Student: The target is a thioesterase domain-containing protein from Corynebacterium, possibly just one domain of it. Its sequence is MDTAKEHALLLELIARAAVAPLGEHDLAELNARNVGFDRTLGLRYTRVGADGVTCELDVTEAHLQPAGIVNGGVYAALAESAASLAGMVAAGAPVVGVTNSTDFIAATGSGTLRAVATPVQLGRRTQLWSVEVTRNGKLLSRTTLRTMPART

The starting minibinder is DEARKPRRYRIISVFEFGGKWYAVARAEDDPRRVVAAEIKPDPEAVREAGTFNTSEDDLRRRLSEPR

Predicted structure:
């Protein structure tokens, strides 16, 4: 696998998203390149643009903690991925997470989780994101997440 | 073939990530046309060049080639 080529293709999609929300073909390309933890979780991006990022996750047995509800870490991970991509679109560069503060509001054991990341403050050195995870419109978790862009 | 058509590409970012340098360029006549590539030459030289009048395929190759 040529990691540099995969990174470059991701960077092209991110730069395109800054101009207009990604179309169906670009979203399919983005999702086909999920690697690492995003792929392990099974998340998919459904909207990527300058105004925010939405991703979704269909709950499986692998997401559950022993009591049969979604592990809290899943919510934090969805929030991290959605806000990090939103940060990259906003910065035009890769970002790293600085903090992830996730509040668990309600539990679920099934269904489709929908995470929506939106900007709270786009500063010079860091960005602050709000991410809400819902199922059928019911709030399950709320995250405040700070990102920091890679700058030269 | 649109990938072979000469366009004026502007470098919109140059950054280091994961120990490698990357450049992103956007076509001035079509903002949705974007080329990104790992760069192996001097990042300051790429940043100073600022624009390239070339095709998408040629730009991708030129950014990736050592000097």
């Amino acid at each position: 696998m040529d990691t540099a080529k995969e990174h470059a293709l991701l960077l092209e999609l991110i730069a395109r998203a800054a101009v207009a929300p990604l179309g169906e073909h670009d979203l399919a390309e983005l999702n086909a390149r999920n690697v690492g933890f995003d792929r392990t979780l099974g998340l998919r991006y459904t909207r990527v643009g300058a105004d925010g990022v939405t991703c979704e996750l269909d709950v499986t047995e692998a997401h559950l903690q022993p009591a049969g509800i979604v592990n809290g870490g899943v919510y934090a991970a969805l929030a991290e991925s959605a806000a990090s991509l939103a940060g990259m679109v906003a910065a035009g560069a890769p970002v790293v997470g600085v903090t992830n503060s996730t509040d668990f509001i309600a539990a679920t054991g099934s269904g489709t989780l929908r995470a929506v990341a939106t900007p709270v403050q786009l500063g010079r050195r860091t960005q602050l994101w709000s991410v809400e995870v819902t199922r059928n419109g019911k709030l399950l978790s709320r995250t405040t997440l700070r990102t920091m862009p890679a700058r030269t | 073939d649109e990938a072979r058509k000469p366009r004026r590409y502007r470098i919109i970012s140059v950054f280091e990530f994961g120990g490698k340098w990357y450049a992103v360029a956007r076509a001035e006549d079509d903002p949705r046309r974007v080329v990104a590539a790992e760069i192996k030459p001097d990042p300051e030289a790429v940043r100073e060049a600022g624009t390239f009048n070339t095709s998408e395929d040629d730009l991708r190759r030129r950014l990736s080639e050592p000097r």

Where does it sit?

Tutor: Against the target's N-terminal helix and nearby loops. Every structure and outcome here is a computed prediction, plausible but not experimentally verified.

Student: I only have budget for variants that improve binding. Does Phe17Ala with Arg26Ile qualify?

Tutor: It doesn't; predicted binding drops sharply. Originally, the binder's Phe17, on strand 1, rests on target Pro94, and Arg26, on strand 2, hydrogen-bonds to target Ala15's backbone. The variant gives up the ring and the donor, and has no reliable pose. Either could be responsible.

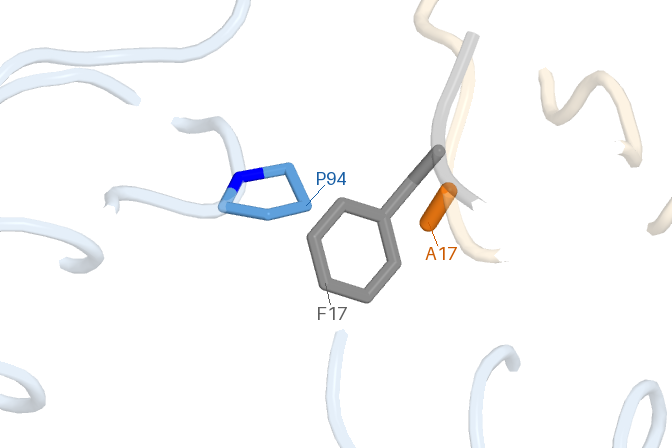
Phe17Ala near target Pro94, overlaid on the earlier pose, with the old side chain gray, the new orange and target residues blue. The close-ups each come from a single predicted structure, whose polar contacts are dashed; the description keeps to bonds found in a majority of the models.

Student: Is Arg60Thr better, worse or the same?

Tutor: Worse, by prediction. Arg60, on binder helix 2, forms a salt bridge with target Glu12. Short, neutral threonine makes no lasting contact, so the charge pair probably matters.

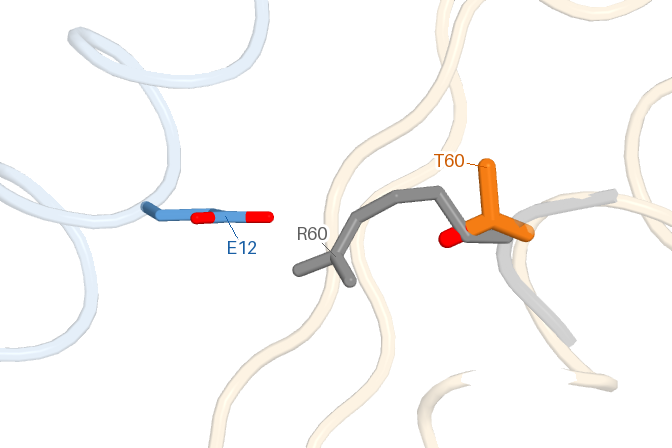
Arg60Thr with target Glu12.

Student: What does Val34Leu do to affinity?

Tutor: It lowers predicted affinity greatly. Val34, on binder strand 3, lies against target Glu12 and Ala15. With leucine the placement becomes uncertain, suggesting little room for a longer side chain.

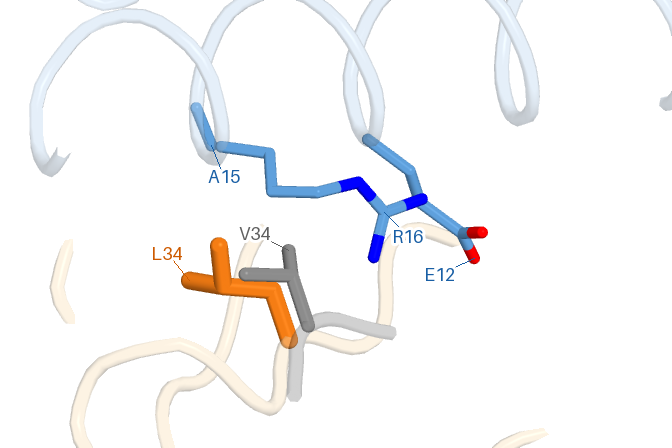
Val34Leu with target Glu12, Ala15 and Arg16.

Student: Does Phe17Arg earn a place in my budget?

Tutor: No; modelled binding falls steeply, and no dependable pose emerges. A flexible, charged side chain is probably a poor substitute for a nonpolar ring against target Pro94.

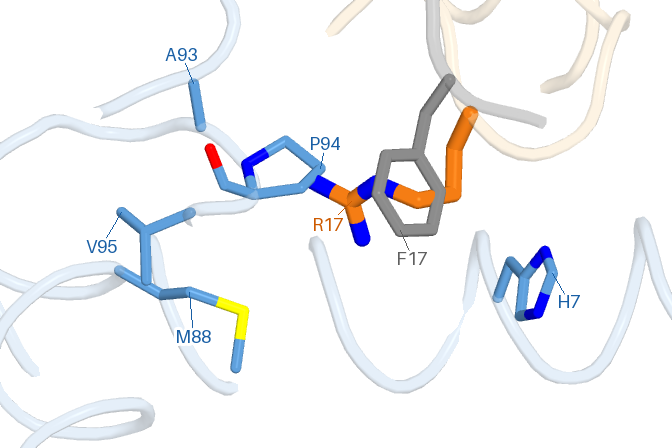
Phe17Arg overlaid on the earlier pose, near target His7, Ala93 and Pro94.

Student: How does Ala36Glu compare with the working design?

Tutor: Far worse in the prediction, with no trustworthy pose. Ala36, on binder strand 3, nestles against target Ala8 and Glu12, and its backbone hydrogen-bonds to Glu12. Glutamate likely crowds this spot and brings like charges together.

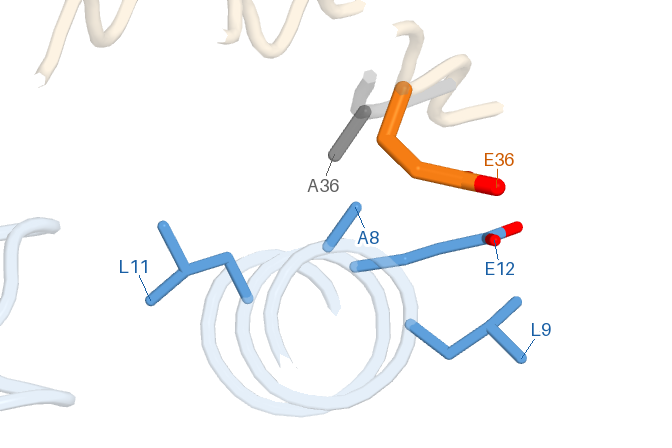
Ala36Glu with target Ala8, Leu11 and Glu12.

Student: How does Phe15Leu affect affinity?

Tutor: It raises predicted affinity, so this becomes the working design. On binder strand 1, leucine keeps phenylalanine's contacts with target Leu11, Ala93 and Pro94. Binder Phe17 now also reaches Leu10 and Leu11, and binder Val24 reaches Leu11. The smaller hydrophobic side chain may let its neighbours settle closer.

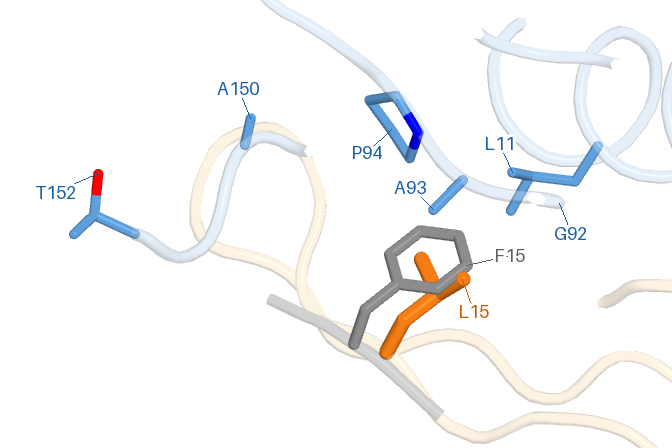
Phe15Leu with target Leu11, Ala93 and Pro94.

Student: Is Ile12Leu with Ala36Leu worth paying for?

Tutor: No; expected binding drops sharply, leaving no reliable pose. Binder Ile12, on strand 1, only grazes target Ala15, whereas Ala36 fits closely against Ala8 and Glu12. Crowding at 36 would also fit the glutamate result, but this pair cannot isolate it.

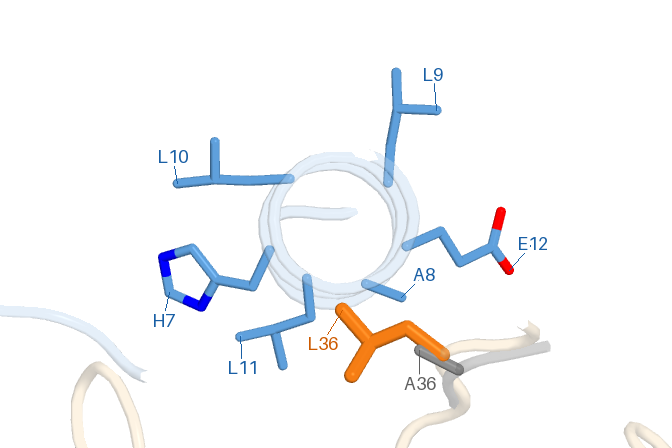
Ala36Leu overlaid on the earlier pose, near target Ala8, Leu11 and Glu12.

Student: Is Val35Leu with Glu38Val better, worse or the same?

Tutor: Predicted to be worse. Both sit on binder strand 3. Position 35 only brushes target Glu12 before and after, while Glu38's packing on target Ala4 dwindles with the shorter valine. That may contribute, though neither mutation appears alone.

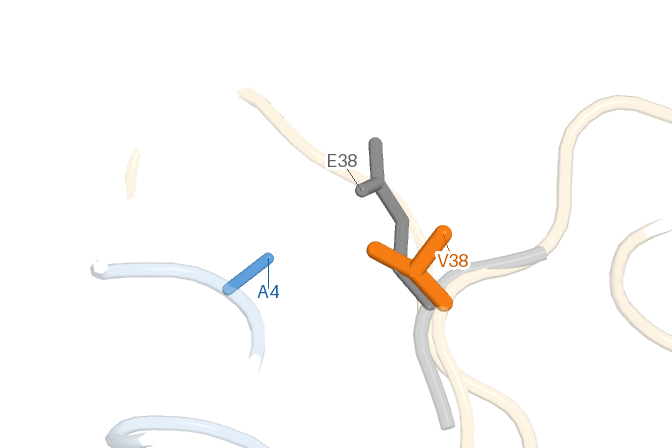
Glu38Val with target Ala4.

Student: What do Phe17Leu and Tyr22His together do to affinity?

Tutor: They lower it greatly in the model. In the working design, Phe17 covers target His7, Leu10, Leu11 and Pro94; leucine misses Leu10. Tyr22, on binder strand 2, lies against target Ala4, His7 and Leu11 and hydrogen-bonds to His7; histidine loses Ala4 and that bond. Both smaller residues cover less of the helix, so either could matter.

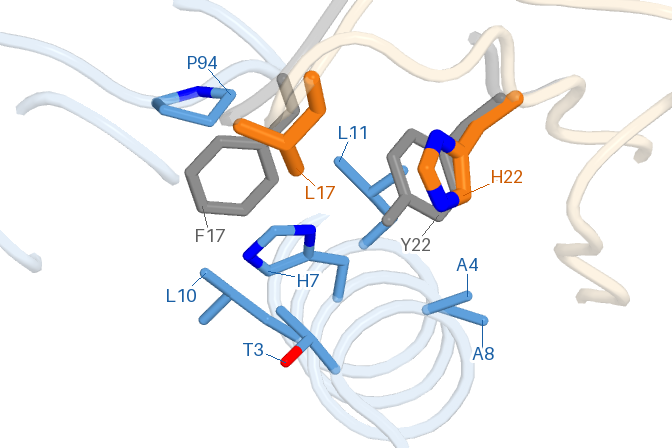
Tyr22His and Phe17Leu with target Ala4, His7, Leu10, Leu11 and Pro94.

Student: Does Phe17Tyr with Arg26Met qualify for my budget?

Tutor: It doesn't; computed binding goes down. Tyrosine keeps target His7, Leu10 and Pro94 but loses Leu11. Methionine cannot supply arginine's hydrogen bond to target Ala15 and just skims Val19. The two effects cannot be separated.

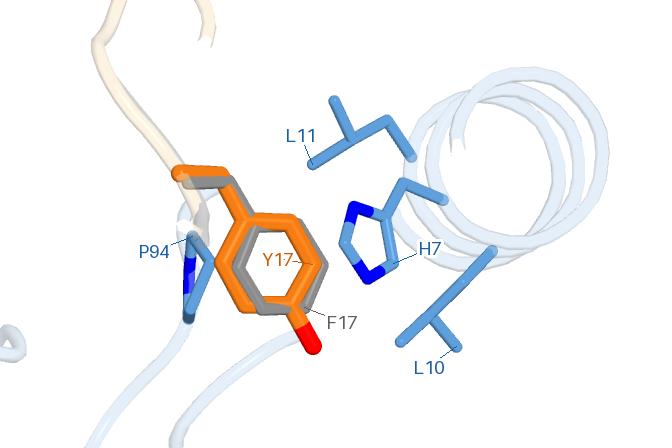
Phe17Tyr with target His7, Leu10, Leu11 and Pro94.

Student: Where does Lys40Asn stand against the working design?

Tutor: About the same, by prediction, so Lys40 stays. Neither side chain at this binder loop position makes lasting contact with the target.

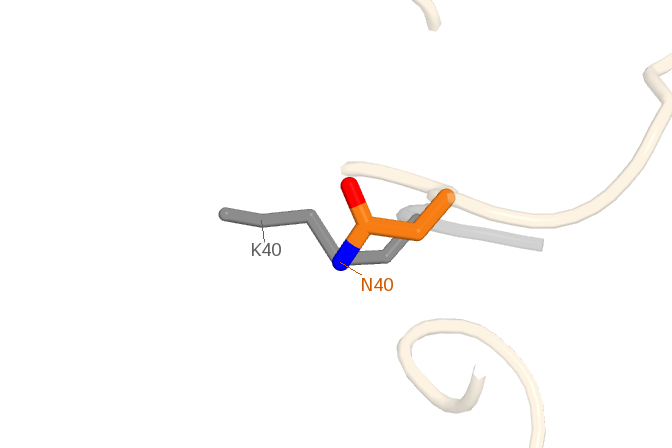
Lys40Asn, with no target residue close enough to draw.

Student: What does Trp21His do to affinity?

Tutor: It raises predicted affinity and is carried forward. Trp21, on binder strand 2, touches target Thr152 in the starting design, but by now neither it nor histidine holds a steady contact. Binder Leu15 also loses target Pro94, so the contacts don't explain the gain.

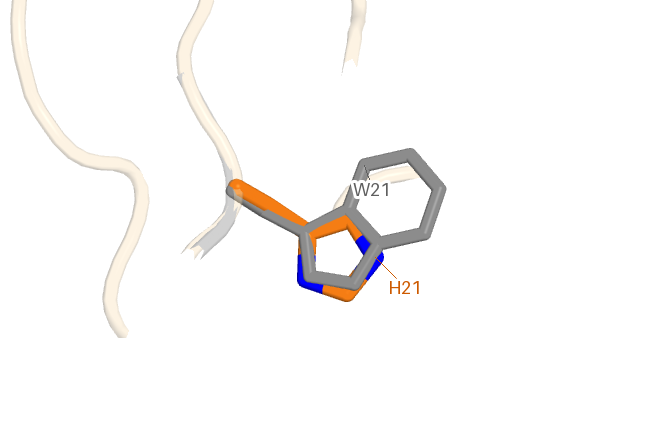
Trp21His, with no target residue within drawing range.

Student: Should my budget cover Phe17Asn?

Tutor: No; modelled binding weakens. Small, polar asparagine keeps target His7 but loses Leu10, Leu11 and Pro94. Binder Tyr22's hydrogen bond to His7 also disappears, so the ring may help position its neighbour.

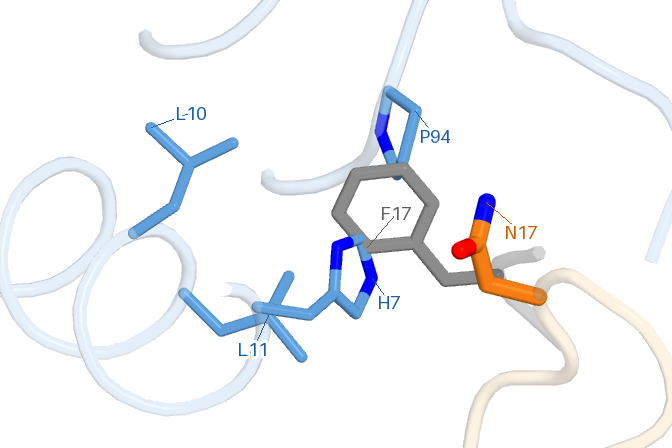
Phe17Asn with target His7, Leu10, Leu11 and Pro94.

Student: Is Pro41Gln with Asp57Ala better, worse or the same?

Tutor: Better in the prediction, and both join the working design. Position 41 is in a binder loop and 57 on helix 2; neither steadily touches the target before or after. Alanine generally suits helices better than aspartate, but the cause is unclear and neither mutation can take sole credit.

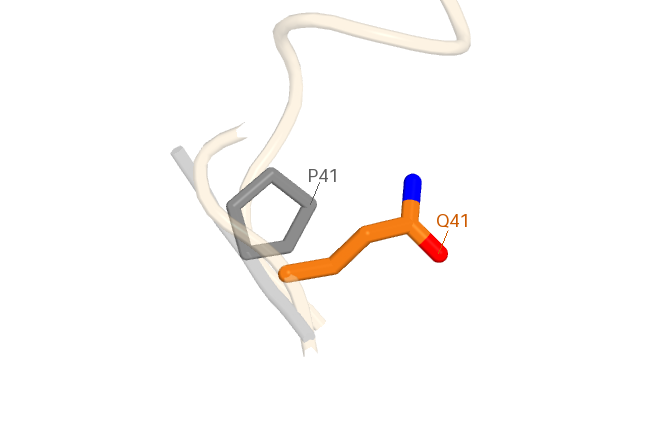
Pro41Gln, with no target residue near enough to show.

Student: How does Arg32Gln change affinity?

Tutor: Predicted affinity holds steady, and Arg32 stays. This binder loop residue loses its backbone hydrogen bond to target Arg16, and glutamine only brushes Arg16, Val19 and Ala20. Binder Val34 gains contact with Arg16, perhaps compensating.

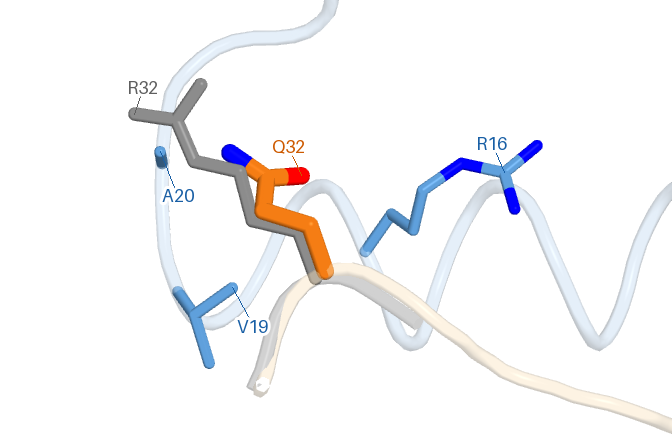
Arg32Gln with target Arg16, Val19 and Ala20.

Student: Is Val24Leu worth the expense?

Tutor: No; expected binding declines. On binder strand 2, leucine still meets target Leu11, but binder Arg26 loses its hydrogen bond to Ala15's backbone. The extra bulk may nudge the strand away from the helix.

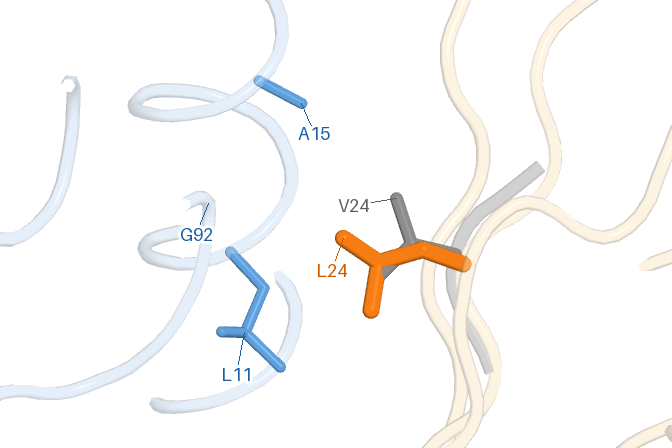
Val24Leu with target Leu11, Ala15 and Gly92.

Student: How does Arg60Gly compare?

Tutor: Far worse, by prediction, with no dependable pose. Like threonine, glycine cannot form the salt bridge to target Glu12, and its flexibility may also loosen binder helix 2.

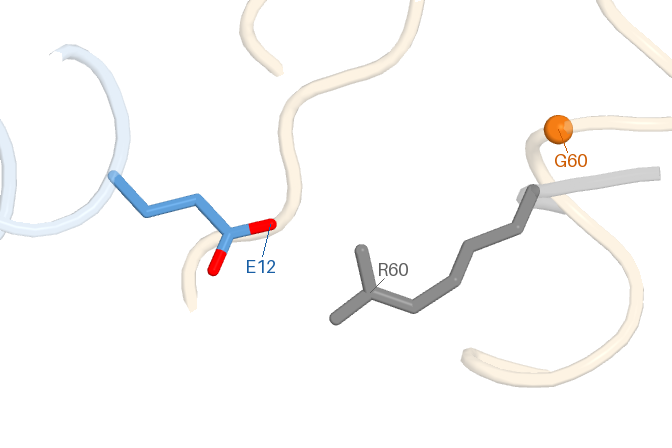
Arg60Gly with target Glu12.

Student: What does Phe17Glu do to affinity?

Tutor: It lowers computed affinity. Glutamate retains target His7 and Pro94 but loses Leu10 and Leu11, and binder Tyr22 again loses its hydrogen bond. A carboxylate presumably suits those leucines poorly.

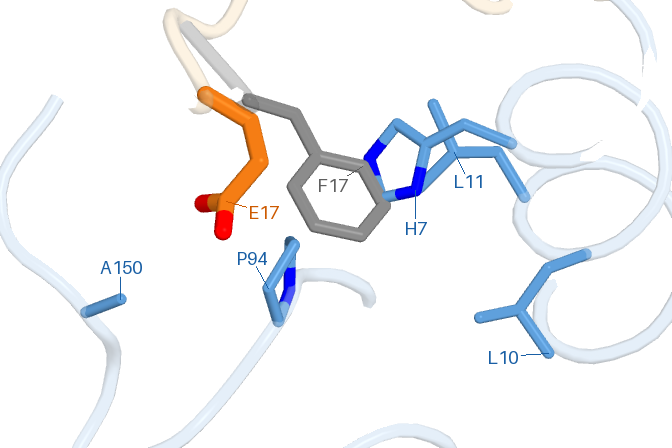
Phe17Glu with target His7, Leu10, Leu11 and Pro94.

Student: Does Phe17Thr qualify for my budget?

Tutor: It doesn't; predicted binding goes down. Threonine holds none of phenylalanine's target contacts, probably because it is too short to reach across the patch.

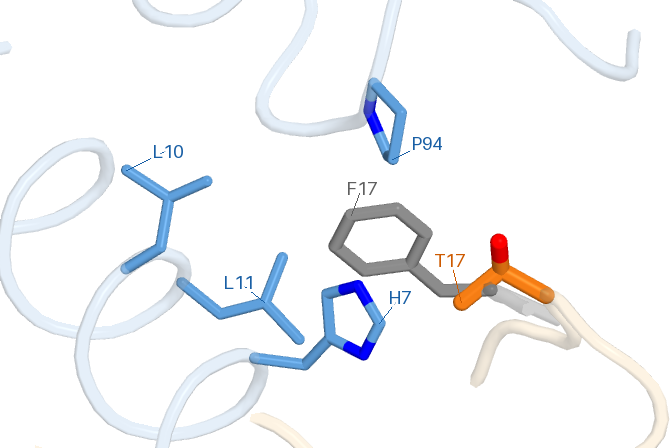
Phe17Thr with target His7, Leu10, Leu11 and Pro94.

Student: Which design is best overall?

Tutor: The one carrying Phe15Leu, Trp21His, Pro41Gln and Asp57Ala. It is predicted to bind far better than the start, with a confidently modelled interface. Its sequence is DEARKPRRYRIISVLEFGGKHYAVARAEDDPRRVVAAEIKQDPEAVREAGTFNTSEADLRRRLSEPR

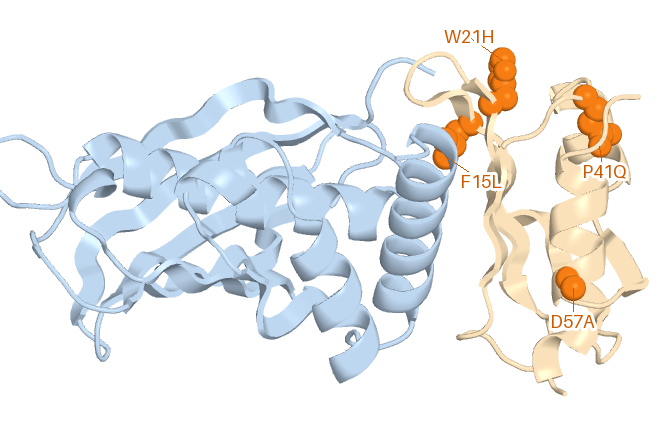
The final complex, with the target pale blue, the binder pale orange and side chains that differ from the start as orange spheres.

Student: What does this target want from a binder?

Tutor: The predictions favor nonpolar cover around target Leu10, Leu11 and Pro94, supplied by binder Leu15, Phe17 and Val24. Close to the target helix, they favor compact side chains: valine at 24 and 34, alanine at 36. Among polar contacts, they support Arg60 pairing with target Glu12. Tyr22 bonding to His7, Arg26 bonding to Ala15's backbone and Glu38 against Ala4 also look worth keeping, though each changes only in paired mutations.

They argue against small, polar or charged replacements for Phe17, extra bulk at 24, 34 or 36, and losing the positive charge at 60. Binder loop positions 32 and 40 look more tolerant, and mutations away from the interface can help for reasons the contacts leave open.